Mutating a minibinder against a peptidylprolyl isomerase

A histidine on a loop of the target, a eukaryotic peptidylprolyl isomerase, lay between the second and third helices of an 81-residue minibinder. Nearby, the target offered aromatic and aliphatic side chains, an aspartate, and backbone groups available for hydrogen bonding.

Target sequence: MLSSLRSSRALQSTLVQCFKSRAASQQAAMGVTVETINGQNGDQATYPKKGQTVSVHYTGTLTDGTKFDSSRDRGKPFQFKIGAGEVIKGWDEGVAQMSLGQRATLTCSPDYAYGKKGHPGVIPPNSTLKFDVELLGMK

Starting binder sequence: MSSREELRAMLAFLEEGQRRGPSARLAPLTNNIIRQIRRLLAEPEISPADVERLRRNFIALAEEYVEERPEFREALRRVLQ

In silico complex, binder last:
């Protein structure tokens, strides 16, 4: 009888994790989704504002895992003005949802990345792209 | 133009593009193509077929540069002859 009540608590924890996993899966097909890596949630308080210059590290991969670029391999953070159309739409919208210090996977649909044309020898046509992004700062 | 000279010309074009600050949208693509060029330049012998494939990929990217910054058109013409 006491073990039954403990099972109820374990069931609640399982349902919460299922809900989170399902929600993340349902978001992947439309635009950009942001999924925190290894609980690296950042400060959950400081978010980029349109027009700020953000500093990130990123690793970009195709859905088959092929890496096409990484700022981490260069050892130098990448900077861009957020919300200004300087980067693909998935980054403008995805990084805006990240708090300072967060590390997340951005899954960008083709329309939010390089579209149906892609770029020969780098990004195939109609590619969904994944970016392991770490938000290092904003100013 | 020899294969090595052509590869160096393409590299110079992209490095100048980075130095002048093209849109950050092109930066991941530019970095990737630069690595491809440098990989071929590091080989003791360079296959003409590899240069041809890389040239096509380079042209696709360079046209994006010209579309954003028309002053790059003459530089591109010089690379391609």
């Amino acid at each position: 009888m006491l073990s039954s009540l403990r099972s109820s608590r374990a069931l609640q924890s399982t349902l919460v994790q299922c809900f989170k996993s399902r929600a993340a899966s349902q978001q992947a097909a439309m635009g950009v989704t942001v999924e925190t890596i290894n609980g690296q949630n950042g400060d959950q308080a400081t978010y980029p504002k349109k027009g700020q210059t953000v500093s990130v590290h990123y690793t970009g991969t195709l859905t088959d895992g092929t890496k096409f670029d990484s700022s981490r391999d260069r050892g130098k953070p990448f900077q861009f003005k957020i919300g200004a159309g300087e980067v693909i739409k998935g980054w403008d919208e995805g990084v805006a949802q990240m708090s300072l210090g967060q590390r997340a996977t951005l899954t960008c649909s083709p329309d939010y990345a390089y579209g149906k044309k892609g770029h020969p020898g780098v990004i195939p046509p109609n590619s969904t792209l994944k970016f392991d992004v770490e938000l290092l700062g904003m100013k | 133009m020899s294969s090595r000279e052509e590869l160096r010309a393409m590299l110079a074009f992209l490095e100048e593009g980075q130095r002048r600050g093209p849109s950050a949208r092109l930066a991941p693509l530019t970095n990737n193509i630069i690595r491809q060029i440098r990989r071929l330049l590091a080989e003791p012998e360079i296959s003409p077929a590899d240069v041809e494939r890389l040239r096509r990929n380079f042209i696709a990217l360079a046209e994006e540069y010209v579309e954003e910054r028309p002053e790059f058109r003459e530089a591109l013409r010089r690379v391609l002859q």

All complexes described here were computer models, so both the structures and the binding outcomes were predictions rather than measurements. Each design added mutations to the current lead, the best binder up to that point.

The first design changed alanine 24 to valine and proline 28 to histidine, both in the binder's second helix. Ala24 had rested against target Phe78 and Glu86, sharing a backbone hydrogen bond with the latter, while Pro28 had touched target Asp69. Predicted binding was much weaker. No reliable bound arrangement emerged, perhaps because a branched valine or a bulky histidine crowded this closely fitted stretch.

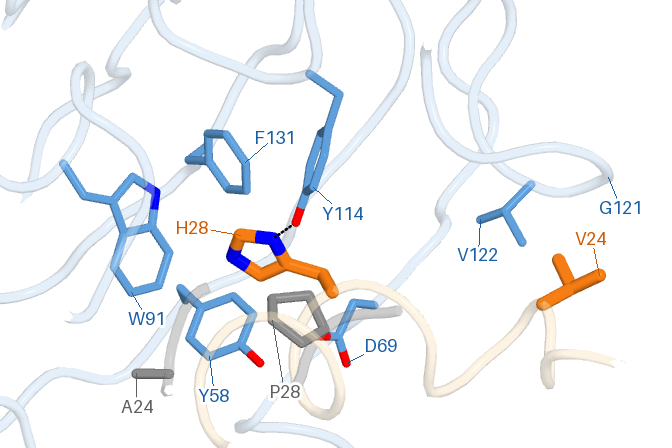
Proline 28 to histidine and alanine 24 to valine, with old side chains in gray, new ones in orange, and target residues including Tyr58, Asp69 and Trp91 in blue. In every panel, a dashed line is a polar contact in that particular model; only those that persist from model to model count as bonds in the text.

The next design changed arginine 25 to tyrosine and leucine 29 to valine in the same helix. Arg25 had touched target Val87 and made backbone hydrogen bonds to Glu86 and Tyr114, and Leu29 had lain against target Tyr114, His119 and Val122. Predicted affinity increased, and this design became the current lead. Tyr25 kept the arginine's interactions and added packing against target Ile88 and Tyr114, while Val29 retained the leucine's partners. An aromatic ring plausibly suited this hydrophobic patch, although the valine may also have contributed.

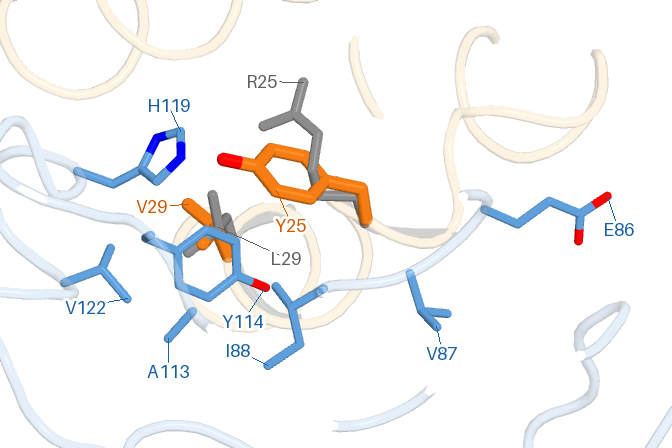
Arginine 25 to tyrosine and leucine 29 to valine, with target Val87, Ile88, Tyr114, His119 and Val122.

Alanine 24 to arginine was then paired with glutamate 64 to aspartate. Ala24 had sat against target Phe78 and Glu86, and Glu64, in the third helix, had touched and hydrogen-bonded to target His119. The pair was computed to be highly unfavorable. Arg24 additionally reached target Phe80, and Asp64 formed a salt bridge with target Lys117. These added contacts did not explain the loss, though placing a charge among phenylalanines may have been costly.

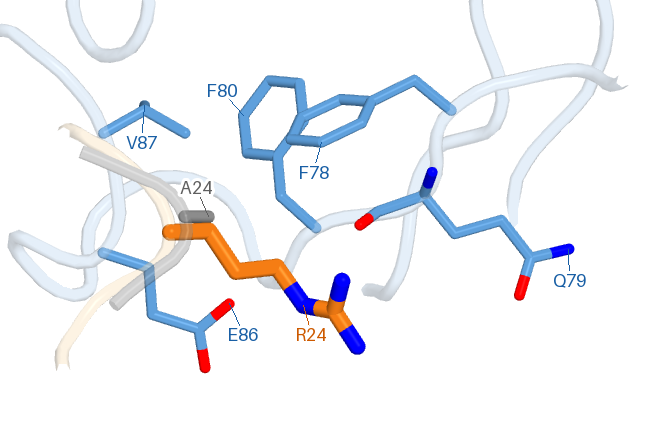
Alanine 24 to arginine, with target Phe78, Phe80 and Glu86.

Another design changed proline 28 to phenylalanine and asparagine 31 to histidine. In the current lead, Pro28 met target Tyr58 and Asp69, while Asn31 hydrogen-bonded to that aspartate and leaned on target Arg74. Predicted affinity decreased sharply. The binder docked differently, with Phe28 among the target's aromatic residues and His31 over by target Tyr114 and His119. The larger side chains probably could not be accommodated in the original orientation.

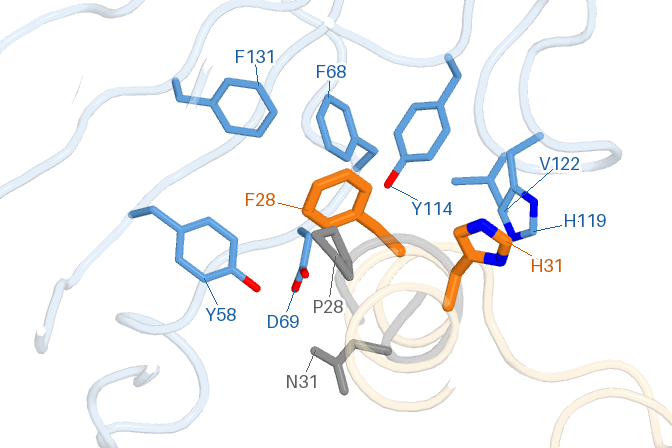
Proline 28 to phenylalanine and asparagine 31 to histidine, with target Tyr58, Phe68, Asp69 and His119.

Alanine 24 to isoleucine came next, with leucine 26 to serine. Ala24 had made its backbone hydrogen bond to target Glu86 beside Phe78, whereas Leu26 had only grazed target His119. The combination was predicted to be strongly deleterious. Ile24 lay against target Gly85, Glu86 and Val87, without the hydrogen bond or the Phe78 contact, and Ser26 remained peripheral. Branching close to the backbone may have pushed this end of the helix out of place.

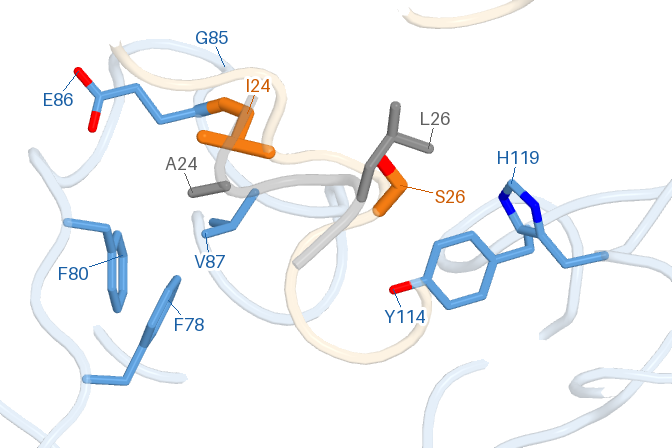
Alanine 24 to isoleucine and leucine 26 to serine, with target Phe78, Gly85, Glu86 and His119.

The following design changed valine 29 to alanine and isoleucine 33 to lysine. Both original residues had covered target Val122, and Val29 had also met target Tyr114 and His119. Predicted binding was far weaker, and the binder could not be placed with confidence. Shrinking one hydrophobic side chain and charging its neighbor likely left the target valine poorly covered.

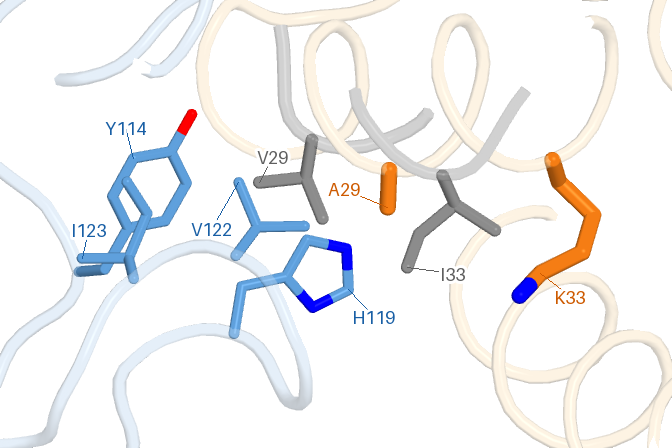
Valine 29 to alanine and isoleucine 33 to lysine, with target Tyr114, His119 and Val122.

Alanine 27 to leucine was combined with asparagine 57 to threonine. Ala27 had touched target Phe78, and Asn57, in the third helix, had touched target Pro120. A large decrease in predicted affinity followed. Leu27 kept the alanine's partner, but Thr57 shifted to target Gly121, and binder Ala60 also lost contact with Pro120. This suggested that the third helix sat less well on the target loop.

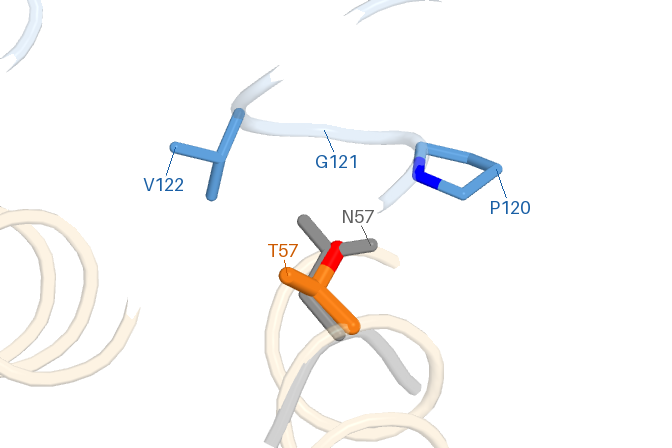
Asparagine 57 to threonine, with target Pro120, Gly121 and Val122.

Next came valine 29 to proline and glutamine 36 to arginine. Val29 had nestled against target Tyr114, His119 and Val122, and Gln36 had hydrogen-bonded to the backbone of target Gly121. This design was computed to be very unfavorable. Arg36 preserved the hydrogen bond, but Pro29 no longer reached the target tyrosine. Proline lacks a backbone amide hydrogen, and placing one directly after binder Pro28 may have distorted the helix.

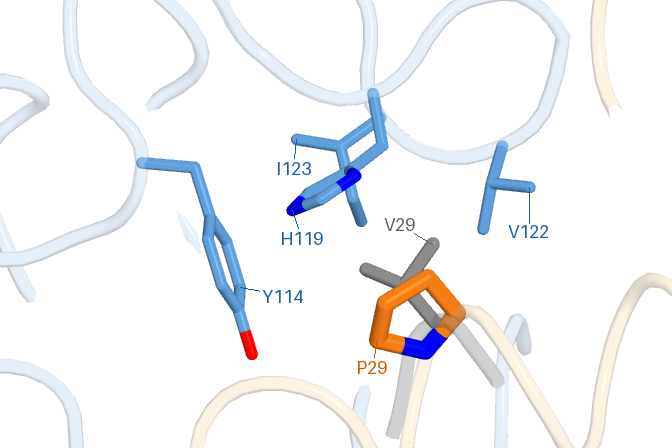
Valine 29 to proline, with target Tyr114, His119 and Val122.

Asparagine 32 to serine was then tried with glutamate 64 to aspartate. Asn32 had touched target Val122 and hydrogen-bonded to the backbone of target Phe68, while Glu64 had hydrogen-bonded to target His119. The pair was predicted to be beneficial, and both mutations joined Tyr25 and Val29 in the current lead. Those hydrogen bonds disappeared, but the packing remained, and Asp64 gained a salt bridge with target Lys117. Elsewhere, binder Asn57 reached target Gly121, and binder Ala24 left target Phe78. The small serine and the new charge pair may have allowed a better fit. Since Asp64 was tolerated here, Arg24 became the likelier cause of the loss when those two were paired.

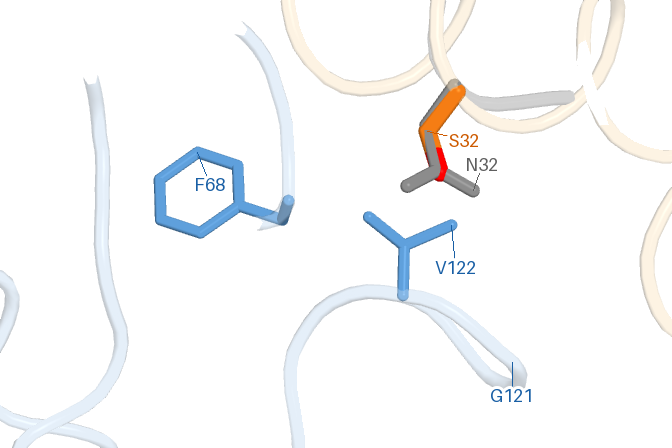
Asparagine 32 to serine, with target Phe68, Gly121 and Val122.

From this lead, a design changed serine 32 to leucine and arginine 35 to asparagine. Ser32 had touched target Val122. Arg35, although near the like charge of target Arg74, had formed a salt bridge with target Asp69 and a hydrogen bond to the Phe68 backbone. Predicted binding became much weaker. The model gave no dependable complex, plausibly reflecting crowding by the leucine, loss of the arginine's polar interactions, or both.

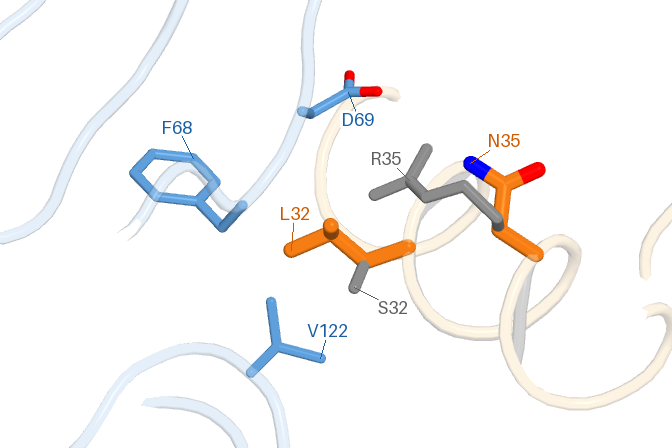
Serine 32 to leucine and arginine 35 to asparagine, overlaid on the earlier design's pose, with target Phe68, Asp69 and Val122.

In the third helix, asparagine 57 to valine accompanied aspartate 64 to tyrosine. Asn57 had lain on target Pro120 and Gly121, and Asp64 had paired with target Lys117 beside His119. Predicted affinity decreased greatly. Val57 kept only the glycine contact and Tyr64 only the histidine, while binder Gln36 and Ala60 lost their hold on the same loop. Binder Ala24 regained its earlier backbone hydrogen bond and its contact with target Phe78, which apparently did not compensate.

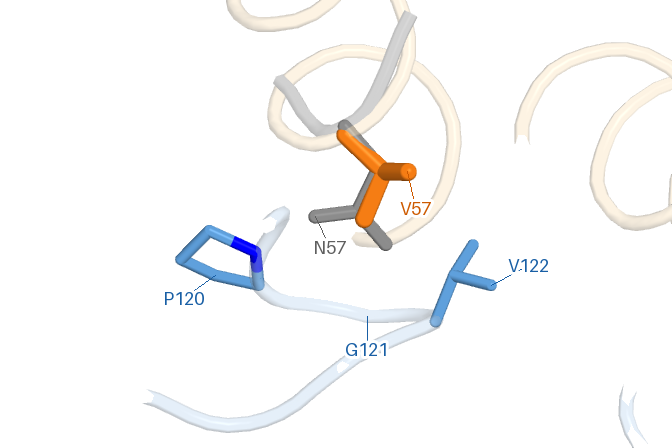
Asparagine 57 to valine, with target Pro120, Gly121 and Val122.

Another design changed tyrosine 25 to aspartate and returned serine 32 to asparagine. Tyr25 had covered target Val87, Ile88 and Tyr114, and Ser32 had met target Val122. The mutations were predicted to be severely deleterious. Asp25 kept the backbone hydrogen bonds but packed only against Val87, while Asn32 recovered its bond to target Phe68. A short, charged side chain was probably a poor match for the hydrophobic patch.

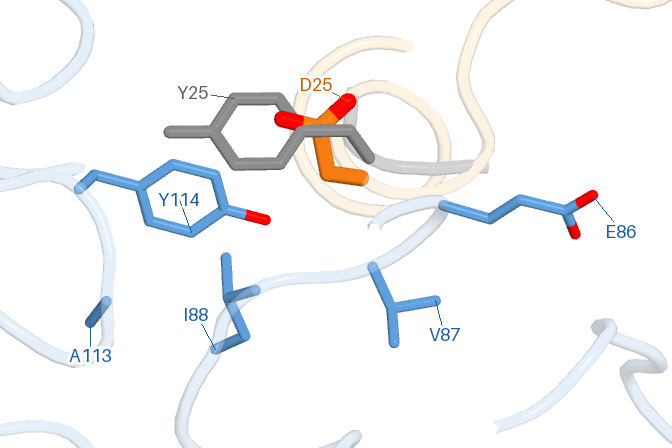
Tyrosine 25 to aspartate, with target Val87, Ile88 and Tyr114.

Leucine 26 to glutamine was tested alongside asparagine 57 to serine. Leu26 had just brushed target His119, and Asn57 had rested on target Pro120 and Gly121. The result was computed to be highly unfavorable. Gln26 made no lasting contact, and Ser57 exchanged packing for hydrogen bonds to the loop backbone. Packing was also lost between binder Pro28 and target Phe68, and between binder Asp64 and target His119. Surface hydrogen bonds compete with water and may have been a poor exchange.

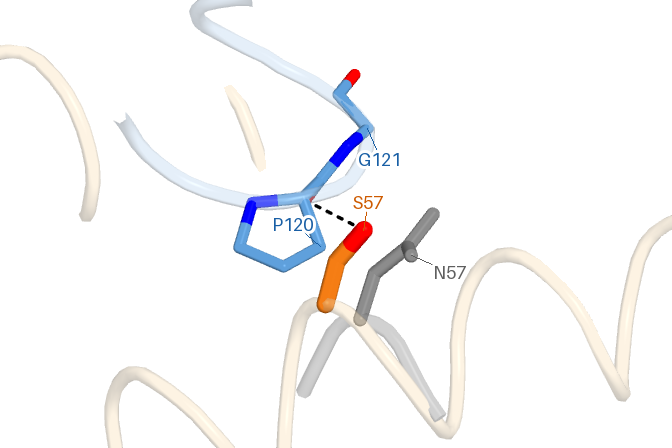
Asparagine 57 to serine, with target Pro120 and Gly121.

A further design changed proline 44 to glutamate in a binder loop and valine 79 to alanine in the fourth helix. Neither residue had consistently touched the target. Predicted binding was weaker. The replacements also stayed clear of the target, and binder Ala24 regained target Phe78, so the contacts offered no explanation. An effect on the binder's own fold was possible.

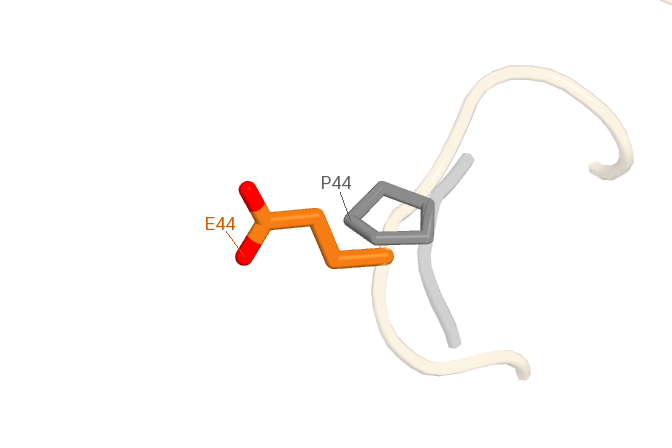
Proline 44 to glutamate, with no target residue near enough to be drawn.

Arginine 35 to asparagine was next combined with glutamine 36 to tyrosine. Arg35 had engaged target Asp69 and the Phe68 backbone, and Gln36 the backbone of target Gly121. Predicted affinity decreased steeply. Asn35 scarcely reached the aspartate, and Tyr36 found no stable partner. Losing the salt bridge and hydrogen bonds likely left this part of the second helix unanchored.

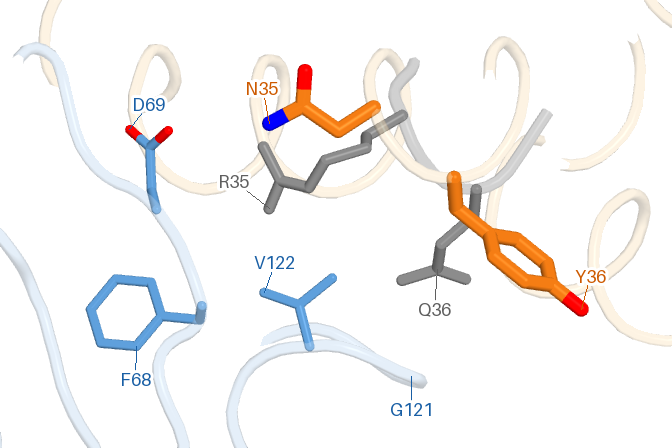
Arginine 35 to asparagine and glutamine 36 to tyrosine, with target Phe68, Asp69 and Gly121.

The next design changed alanine 24 to methionine and serine 32 to glutamate. These residues had touched target Glu86 and Val122, respectively. Together the mutations were predicted to be strongly deleterious, and no trustworthy bound structure was obtained. As with earlier enlargements at both positions, limited room was a reasonable inference.

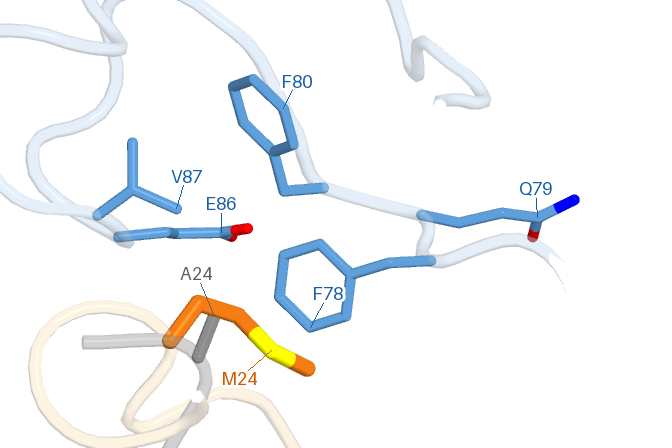
Alanine 24 to methionine, with target Phe78, Phe80 and Glu86.

Alanine 27 to isoleucine was paired with valine 29 to tryptophan. Ala27 had faced target Phe78, while Val29 had faced target Tyr114, His119 and Val122. Much weaker binding was predicted. The binder's position became uncertain, perhaps because added bulk on both flanks kept the helix from settling into the site.

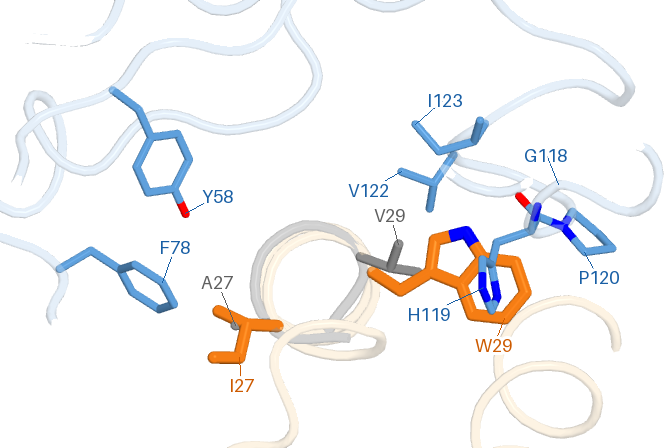
Valine 29 to tryptophan and alanine 27 to isoleucine, overlaid on the earlier design's pose, with target Phe78, His119 and Val122.

Another design returned tyrosine 25 to arginine and changed alanine 75 to leucine. Tyr25 had packed against target Val87, Ile88 and Tyr114, whereas Ala75, in the fourth helix, had no persistent target contact. Predicted affinity decreased. Arg25 retained the backbone hydrogen bonds and some packing but missed Ile88, and Leu75 stayed off the interface. This fitted a preference for tyrosine, although an indirect effect of the leucine could not be excluded.

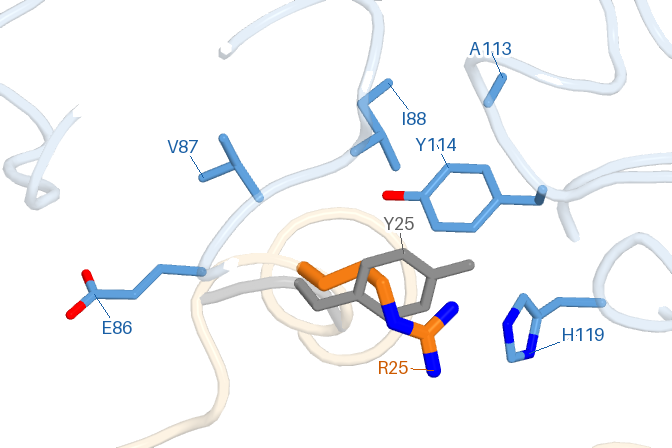
Tyrosine 25 to arginine, with target Val87, Ile88 and Tyr114.

The best design overall carried arginine 25 to tyrosine, leucine 29 to valine, asparagine 32 to serine and glutamate 64 to aspartate. Its predicted binding was much stronger than that of the starting binder, and its interface was modeled with confidence.

Final binder sequence: MSSREELRAMLAFLEEGQRRGPSAYLAPVTNSIIRQIRRLLAEPEISPADVERLRRNFIALAEDYVEERPEFREALRRVLQ

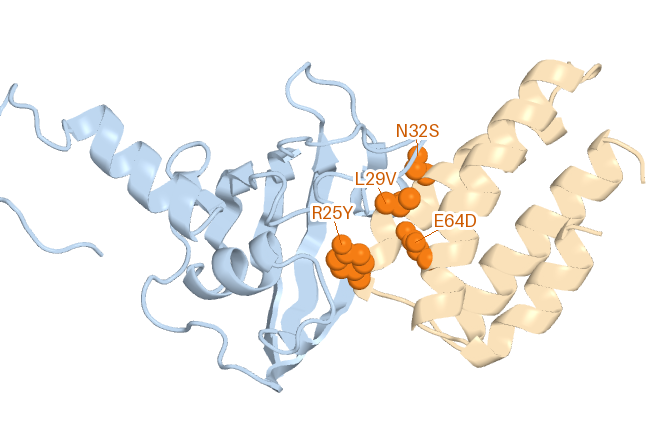
The whole final complex, with the target in pale blue, the binder in pale orange, and side chains that differ from the start as orange spheres.

Because the mutations came in pairs, preferences at single positions remained inferences. Along the binder's second helix, the predictions favored an aromatic Tyr25 against target Val87, Ile88 and Tyr114, with aliphatic Val29 and Ile33 over target Val122. They favored compact residues at binder positions 24, 27, 28 and 32. Polar anchoring came from binder Asn31 and Arg35 at target Asp69, and from binder Gln36 at the backbone of target Gly121. On the third helix, they favored Asn57 and Ala60 against target Pro120, and an acidic Asp64 beside target Lys117 and His119.

The predictions argued against adding bulk at the compact positions, putting a charge at binder position 25 or 33, placing alanine, proline or tryptophan at 29, and replacing Arg35 or Asn57. Extra contacts alone did not ensure stronger predicted binding, and the favored designs added theirs while keeping both helices seated on the target.